The surface that the binder covers on this target, a DUF6883 domain-containing protein from Cyanobacteriota, brings together a helix, parts of strands and neighboring loops. It presents aromatic and aliphatic side chains alongside charges of both signs. The binder is a helical miniprotein of 65 residues.

Target sequence: MTSPAQFDFAIAKAQYLFSSATKPGVGGDKQKFWREVMGFESPEAIREAILTQISLDLLRSVGQNDYGERYQAIILITRPSGVSWQIRTGWIVLFGEDIARFVTAVPQRFGRQQ

Starting binder: SRAERRAALLRRLRELAEEKSRIYSDPAAIVSSAFAEAIRESGKPVTEDDQEVMFDVMEEVEARQ

Predicted complex (target, then binder):
């Protein structure tokens, strides 16, 4: 398995981050964070923000699953308000490919300071 | 003071998270909804201290599940 050479971030994955429901009778937690806390207005805006900050040299392998090698990259997203959020992004490189495919993104604490 | 702001936010966030836990089952939904409401009530910009409080409460909610 070679190191990934490019990114793929399907818009459906951004739509999932912007979704309001993950179970029957339960409101979507992801939309509350991305839309109301971070102030994103669309899934496309989330995708653009992540792709602007990501780079191949940020990827760190975190092991394999049945489908490929998993990677993590921590990025900083700053909103027009000036508030910055550390976001942990997850990616998968399927066996036989060199494409890091977006899986998910979650906020992470600041606090990995010196 | 920062300590007073932290204590007030922590108290309010815990109250709202308890309310939201009756609507949502997912810890992230519970806490994100509560945090958004608490920040809106404050009328003040989010700070890094506020983010830390949000994460503290999320850990509490996760531990109850």
């Amino acid at each position: 398995m070679t190191s990934p050479a490019q990114f793929d971030f399907a818009i459906a994955k951004a739509q999932y981050l912007f979704s309001s429901a993950t179970k029957p009778g339960v409101g979507g937690d992801k939309q509350k964070f991305w839309r109301e806390v971070m102030g994103f207005e669309s899934p496309e805006a989330i995708r653009e923000a992540i792709l602007t900050q990501i780079s191949l040299d940020l990827l760190r392998s975190v092991g394999q699953n049945d489908y490929g090698e998993r990677y993590q990259a921590i990025i900083l997203i700053t909103r027009p308000s000036g508030v910055s959020w550390q976001i942990r992004t997850g990616w998968i490189v399927l066996f036989g490919e060199d494409i890091a495919r977006f899986v998910t993104a979650v906020p992470q604490r600041f606090g990995r300071q010196q | 003071s920062r300590a007073e702001r932290r204590a007030a936010l922590l108290r309010r966030l815990r109250e709202l998270a308890e309310e939201k836990s009756r609507i949502y089952s997912d810890p992230a939904a519970i806490v994100s909804s509560a945090f958004a409401e608490a920040i809106r009530e404050s009328g003040k910009p989010v700070t890094e201290d506020d983010q830390e409080v949000m994460f503290d409460v999320m850990e509490e909610v996760e531990a109850r599940q």

None of these binders has been made or assayed, so every structure and binding effect is a prediction.

At the start, the binder's second helix lies against target D29, K32, F33, E36 and V37. Binder V46, in a loop, touches target V83, and the third helix meets target S84, W85 and the stretch from P107 to F110. Each variant makes a single replacement in the template, the best binder so far, and is compared with it.

D26S changes a binder loop aspartate that only grazes target D29. The variant is a better predicted binder and becomes the template. The serine rests against target G27, and removing a negative charge near D29 may also relieve repulsion.

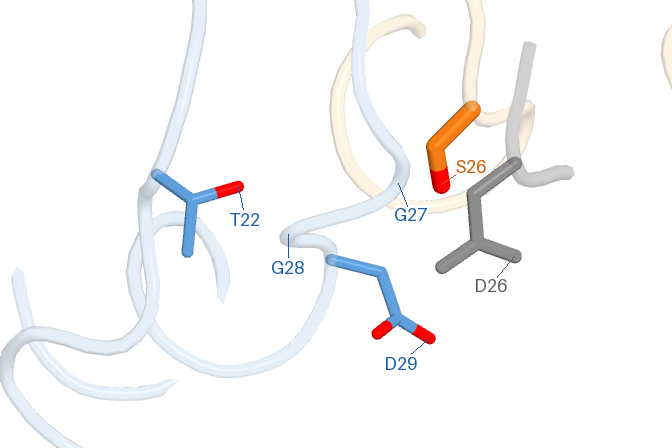
D26S with target T22, G27, G28 and D29; the old side chain is gray, the new one orange and the target's residues blue. In every panel, a dashed line is a polar contact in that particular model; only those that persist from model to model count as bonds in the text.

In the second helix, A36H replaces an alanine that touches target E36. Predicted binding is essentially unchanged, so the alanine stays. Histidine touches the same glutamate, and binder S26 picks up target D29, but neither contact seems to offer a net benefit.

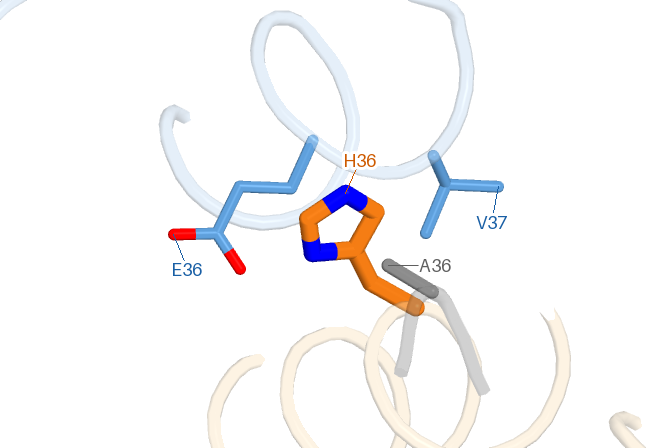
A36H beside target E36 and V37.

E48R reverses the charge of a third-helix glutamate that has no consistent target partner. The modelled interaction gets stronger, and R48 is carried forward. The arginine lies against target F110, while binder S33 regains a contact with target K32. A flat, positive guanidinium group suits an aromatic ring, which plausibly explains the gain.

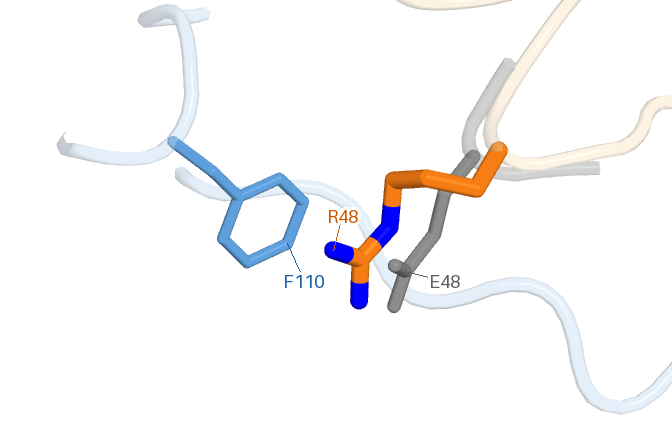
E48R with target F110.

F55D puts aspartate in place of a third-helix phenylalanine that contacts target W85, P107, Q108 and R109, with a backbone hydrogen bond to R109. This is computed to be strongly unfavorable, and the template keeps F55. No reliable binding arrangement emerges. The likely cause is that a short, charged group, costly to strip of water, cannot stand in for a broad nonpolar ring.

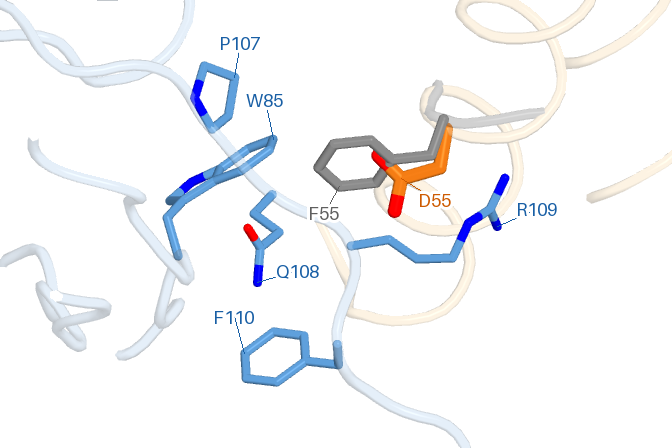
F55D laid onto the template's pose, with target W85, P107, Q108, R109 and F110.

With A36R, the alanine against target E36 becomes a long, positive residue. The variant is predicted to bind about as tightly as the template and is not kept. Arginine contacts E36 and hydrogen-bonds to its backbone, and binder E59 gains a salt bridge to target R112. Binder A29 and S33, however, lose their contacts with target D29 and K32, so gains and losses may cancel.

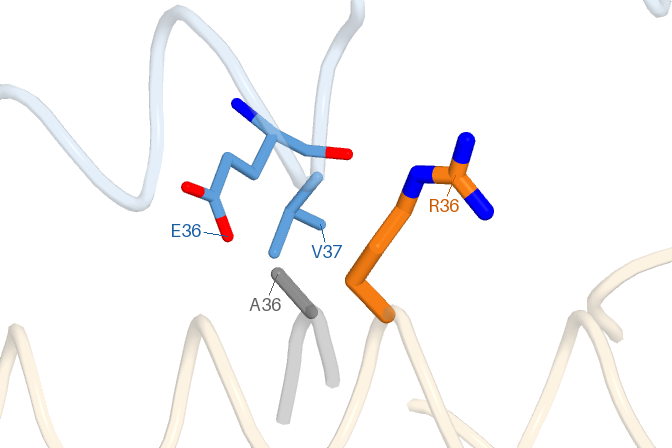
A36R beside target E36 and V37.

F55L exchanges the ring spanning target W85 and P107 through R109 for a smaller, aliphatic side chain. The result is a much poorer predicted binder, which is set aside. Leucine reaches P107 and R109 but loses W85, Q108 and the backbone hydrogen bond. Elsewhere, binder M54 gains target F33 and binder S33 loses target K32. Hydrophobicity alone appears insufficient here without the reach of a ring.

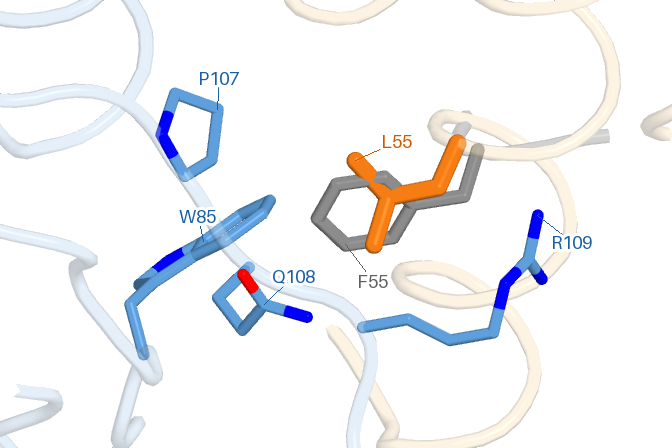
F55L among target W85, P107, Q108 and R109.

Q51N shortens a third-helix glutamine that hydrogen-bonds to the backbone of target S84 and leans on target W85. The modelled interaction gets far weaker, so Q51 remains. The variant cannot be placed on the target with confidence. Asparagine has the same amide on a chain one carbon shorter, which suggests that length matters: a strand backbone can do little to meet a partner that falls short.

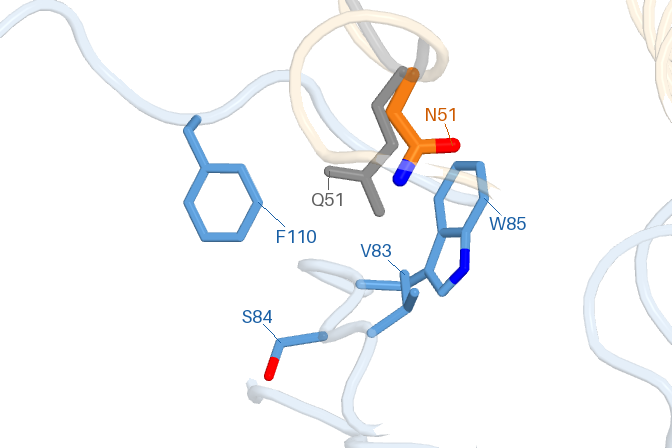
Q51N laid onto the template's pose, with target V83, S84, W85 and F110.

F55W enlarges the aromatic side chain that meets target W85, P107, Q108 and R109. It is computed to be roughly neutral, and phenylalanine is retained. Tryptophan holds P107 through R109, though without the W85 contact or the backbone hydrogen bond. Since leucine loses those too and fares much worse, a broad aromatic face along this stretch may be what counts most.

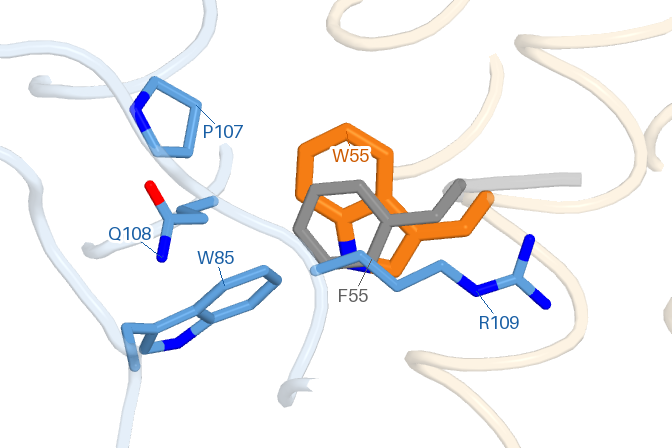
F55W among target W85, P107, Q108 and R109.

On the second helix, S33Y substitutes tyrosine for a serine touching target K32. This variant is predicted to bind more weakly and is dropped. Tyrosine keeps the contact and adds a hydrogen bond to K32, but binder S32 loses target F33 and binder F55 loses target W85. The bulky ring may shift the binder, buying a local bond at the expense of packing elsewhere.

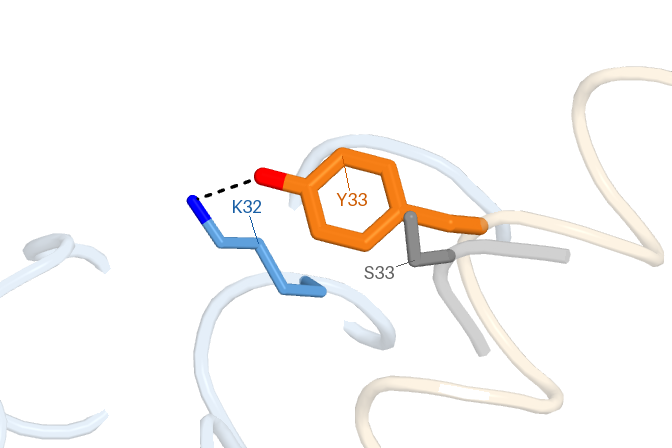
S33Y with target K32.

S32T adds a methyl group to the neighboring binder serine, which sits against target K32 and F33. The replacement is computed to be unfavorable, so serine stays. Threonine touches F33 but no longer K32. Its branch close to the backbone may fit poorly where the two helices meet.

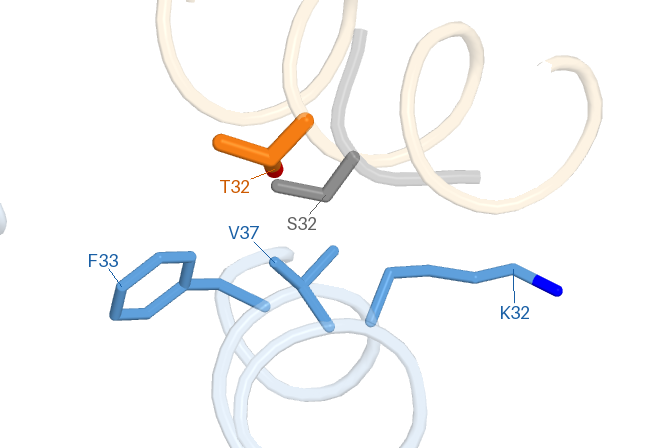
S32T with target K32, F33 and V37.

S33Q trades the serine on target K32 for a longer, flexible polar residue. Predicted binding is much weaker, and the template is unchanged. Glutamine still touches K32, but binder F55 again parts from target W85. Both larger residues thus seem to disturb the fit at a distance, although the contacts do not explain why glutamine costs more than tyrosine.

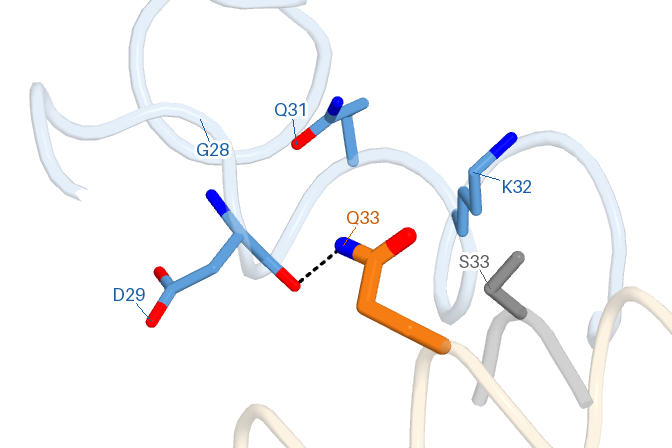
S33Q with target G28, D29, Q31 and K32.

R48K swaps the arginine lying on target F110 for another positive residue. The variant is a poorer predicted binder, so R48 is kept. Lysine hardly reaches the ring, suggesting that arginine contributes through its length and flat end group as well as any effect of charge.

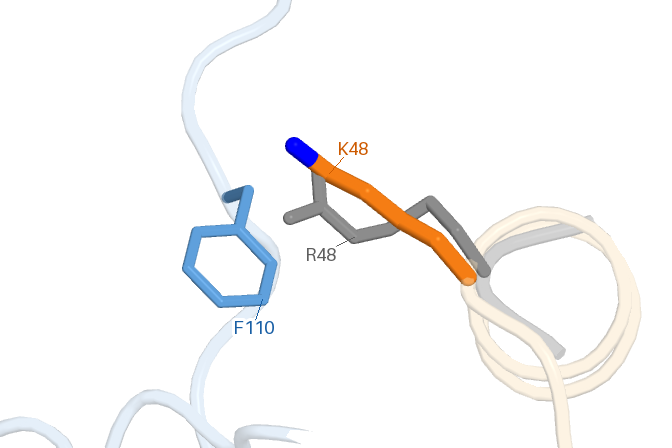
R48K with target F110.

R40K makes the same exchange in the second helix, where the template's arginine forms a salt bridge with target E36. The modelled interaction holds about level, and the replacement is not adopted. Lysine has no lasting target contact, so that bridge probably contributes little, as is common for ion pairs exposed to water.

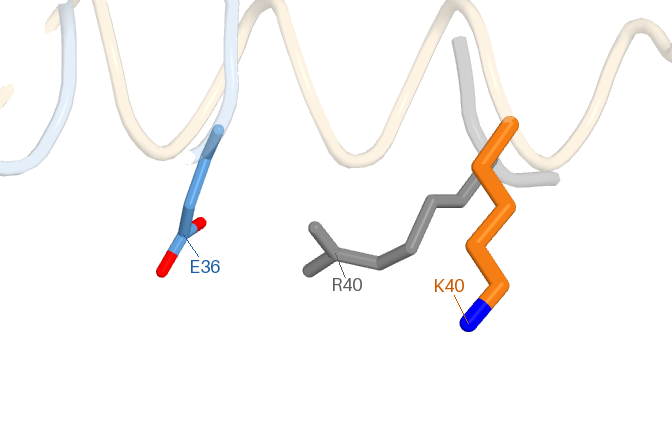
R40K with target E36.

E52Q removes the charge from a third-helix glutamate that lies against target R109 and forms a salt bridge with it. There is little difference in predicted binding, and E52 stays. Glutamine remains against R109 and makes hydrogen bonds to it, including one through backbone, which may compensate for the lost ion pair.

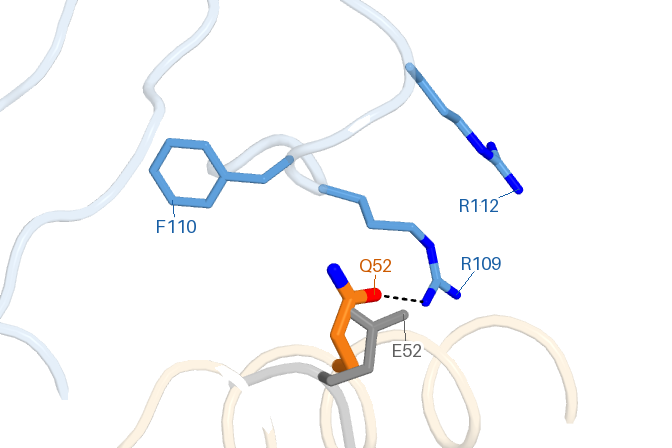
E52Q with target R109, F110 and R112.

A36I places a branched hydrophobic residue where alanine meets target E36. The modelled interaction gets weaker, and alanine is retained. Isoleucine touches target V37 as well as E36, so the contacts alone do not explain the loss. Branching next to the backbone may be awkward in this helix; the tolerated histidine and arginine have no such branch.

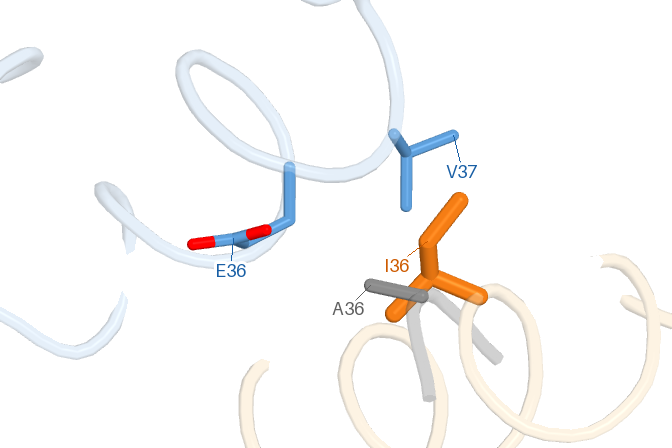
A36I beside target E36 and V37.

A36D gives that same position, facing target E36, a short acidic side chain. The variant is predicted to bind far more weakly and is discarded. No dependable model of the complex results. Repulsion from E36 is a likely cause, perhaps compounded by aspartate's low preference for helices.

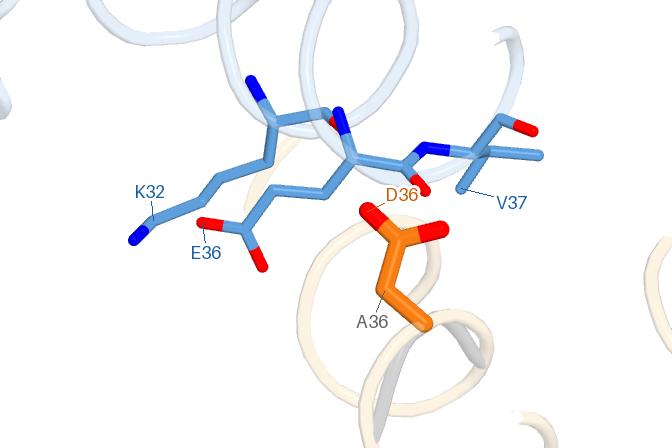
A36D laid onto the template's pose, with target K32, E36 and V37.

A28M lengthens a second-helix alanine that just brushes target D29. The replacement is computed to be favorable and joins the template. Methionine contacts target D29, K30, V106 and P107. Its flexible, nonpolar chain probably fills space that alanine leaves open, reaching the same proline that binder F55 touches.

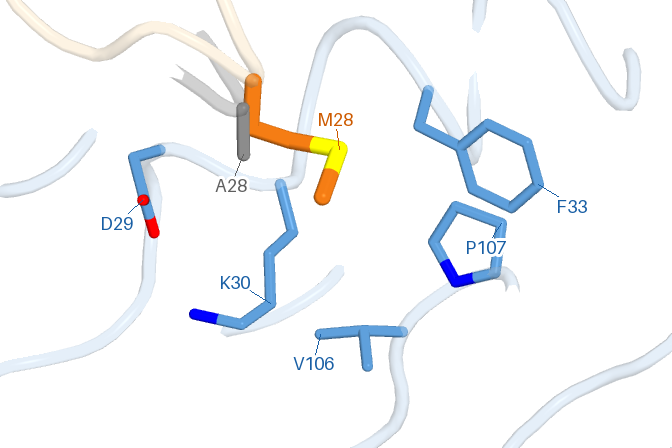
A28M with target D29, K30, F33, V106 and P107.

The best design overall carries D26S, E48R and A28M, and it is a far better predicted binder than the start, with a confidently modelled interface.

Final binder: SRAERRAALLRRLRELAEEKSRIYSSPMAIVSSAFAEAIRESGKPVTRDDQEVMFDVMEEVEARQ

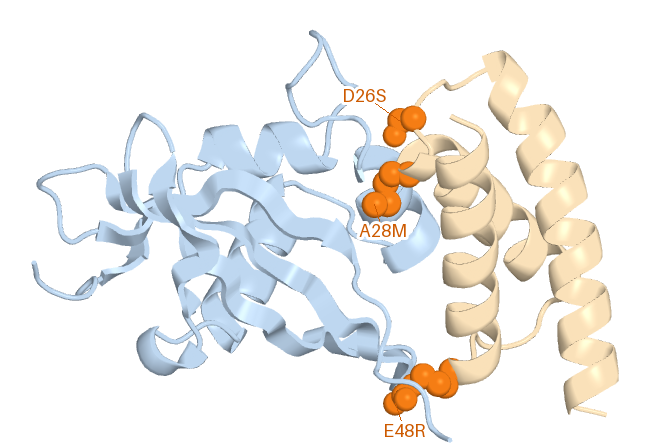
The whole final complex, with the target pale blue, the binder pale orange and the side chains changed by D26S, A28M and E48R as orange spheres.

For this target, the predictions favor a binder anchored by an aromatic residue at position 55, phenylalanine or tryptophan, along target P107 to R109, and by a glutamine at 51 that reaches the backbone of target S84. They also favor methionine at 28 toward target V106 and P107, arginine over lysine or glutamate at 48 against target F110, and serine over aspartate at 26 near target D29. In the final model, binder E52, D56 and E59 pair with target R109, and the first two also with target R112, although glutamine serves about as well at 52. The salt bridge from binder position 40 appears dispensable.

Against the target's helix, the predictions favor keeping small serines at binder positions 32 and 33, while alanine suffices at 36, where histidine and arginine are tolerated. They argue against bulk at 33, threonine at 32, isoleucine or aspartate at 36, a shortened amide at 51, and leucine or aspartate in place of the ring at 55.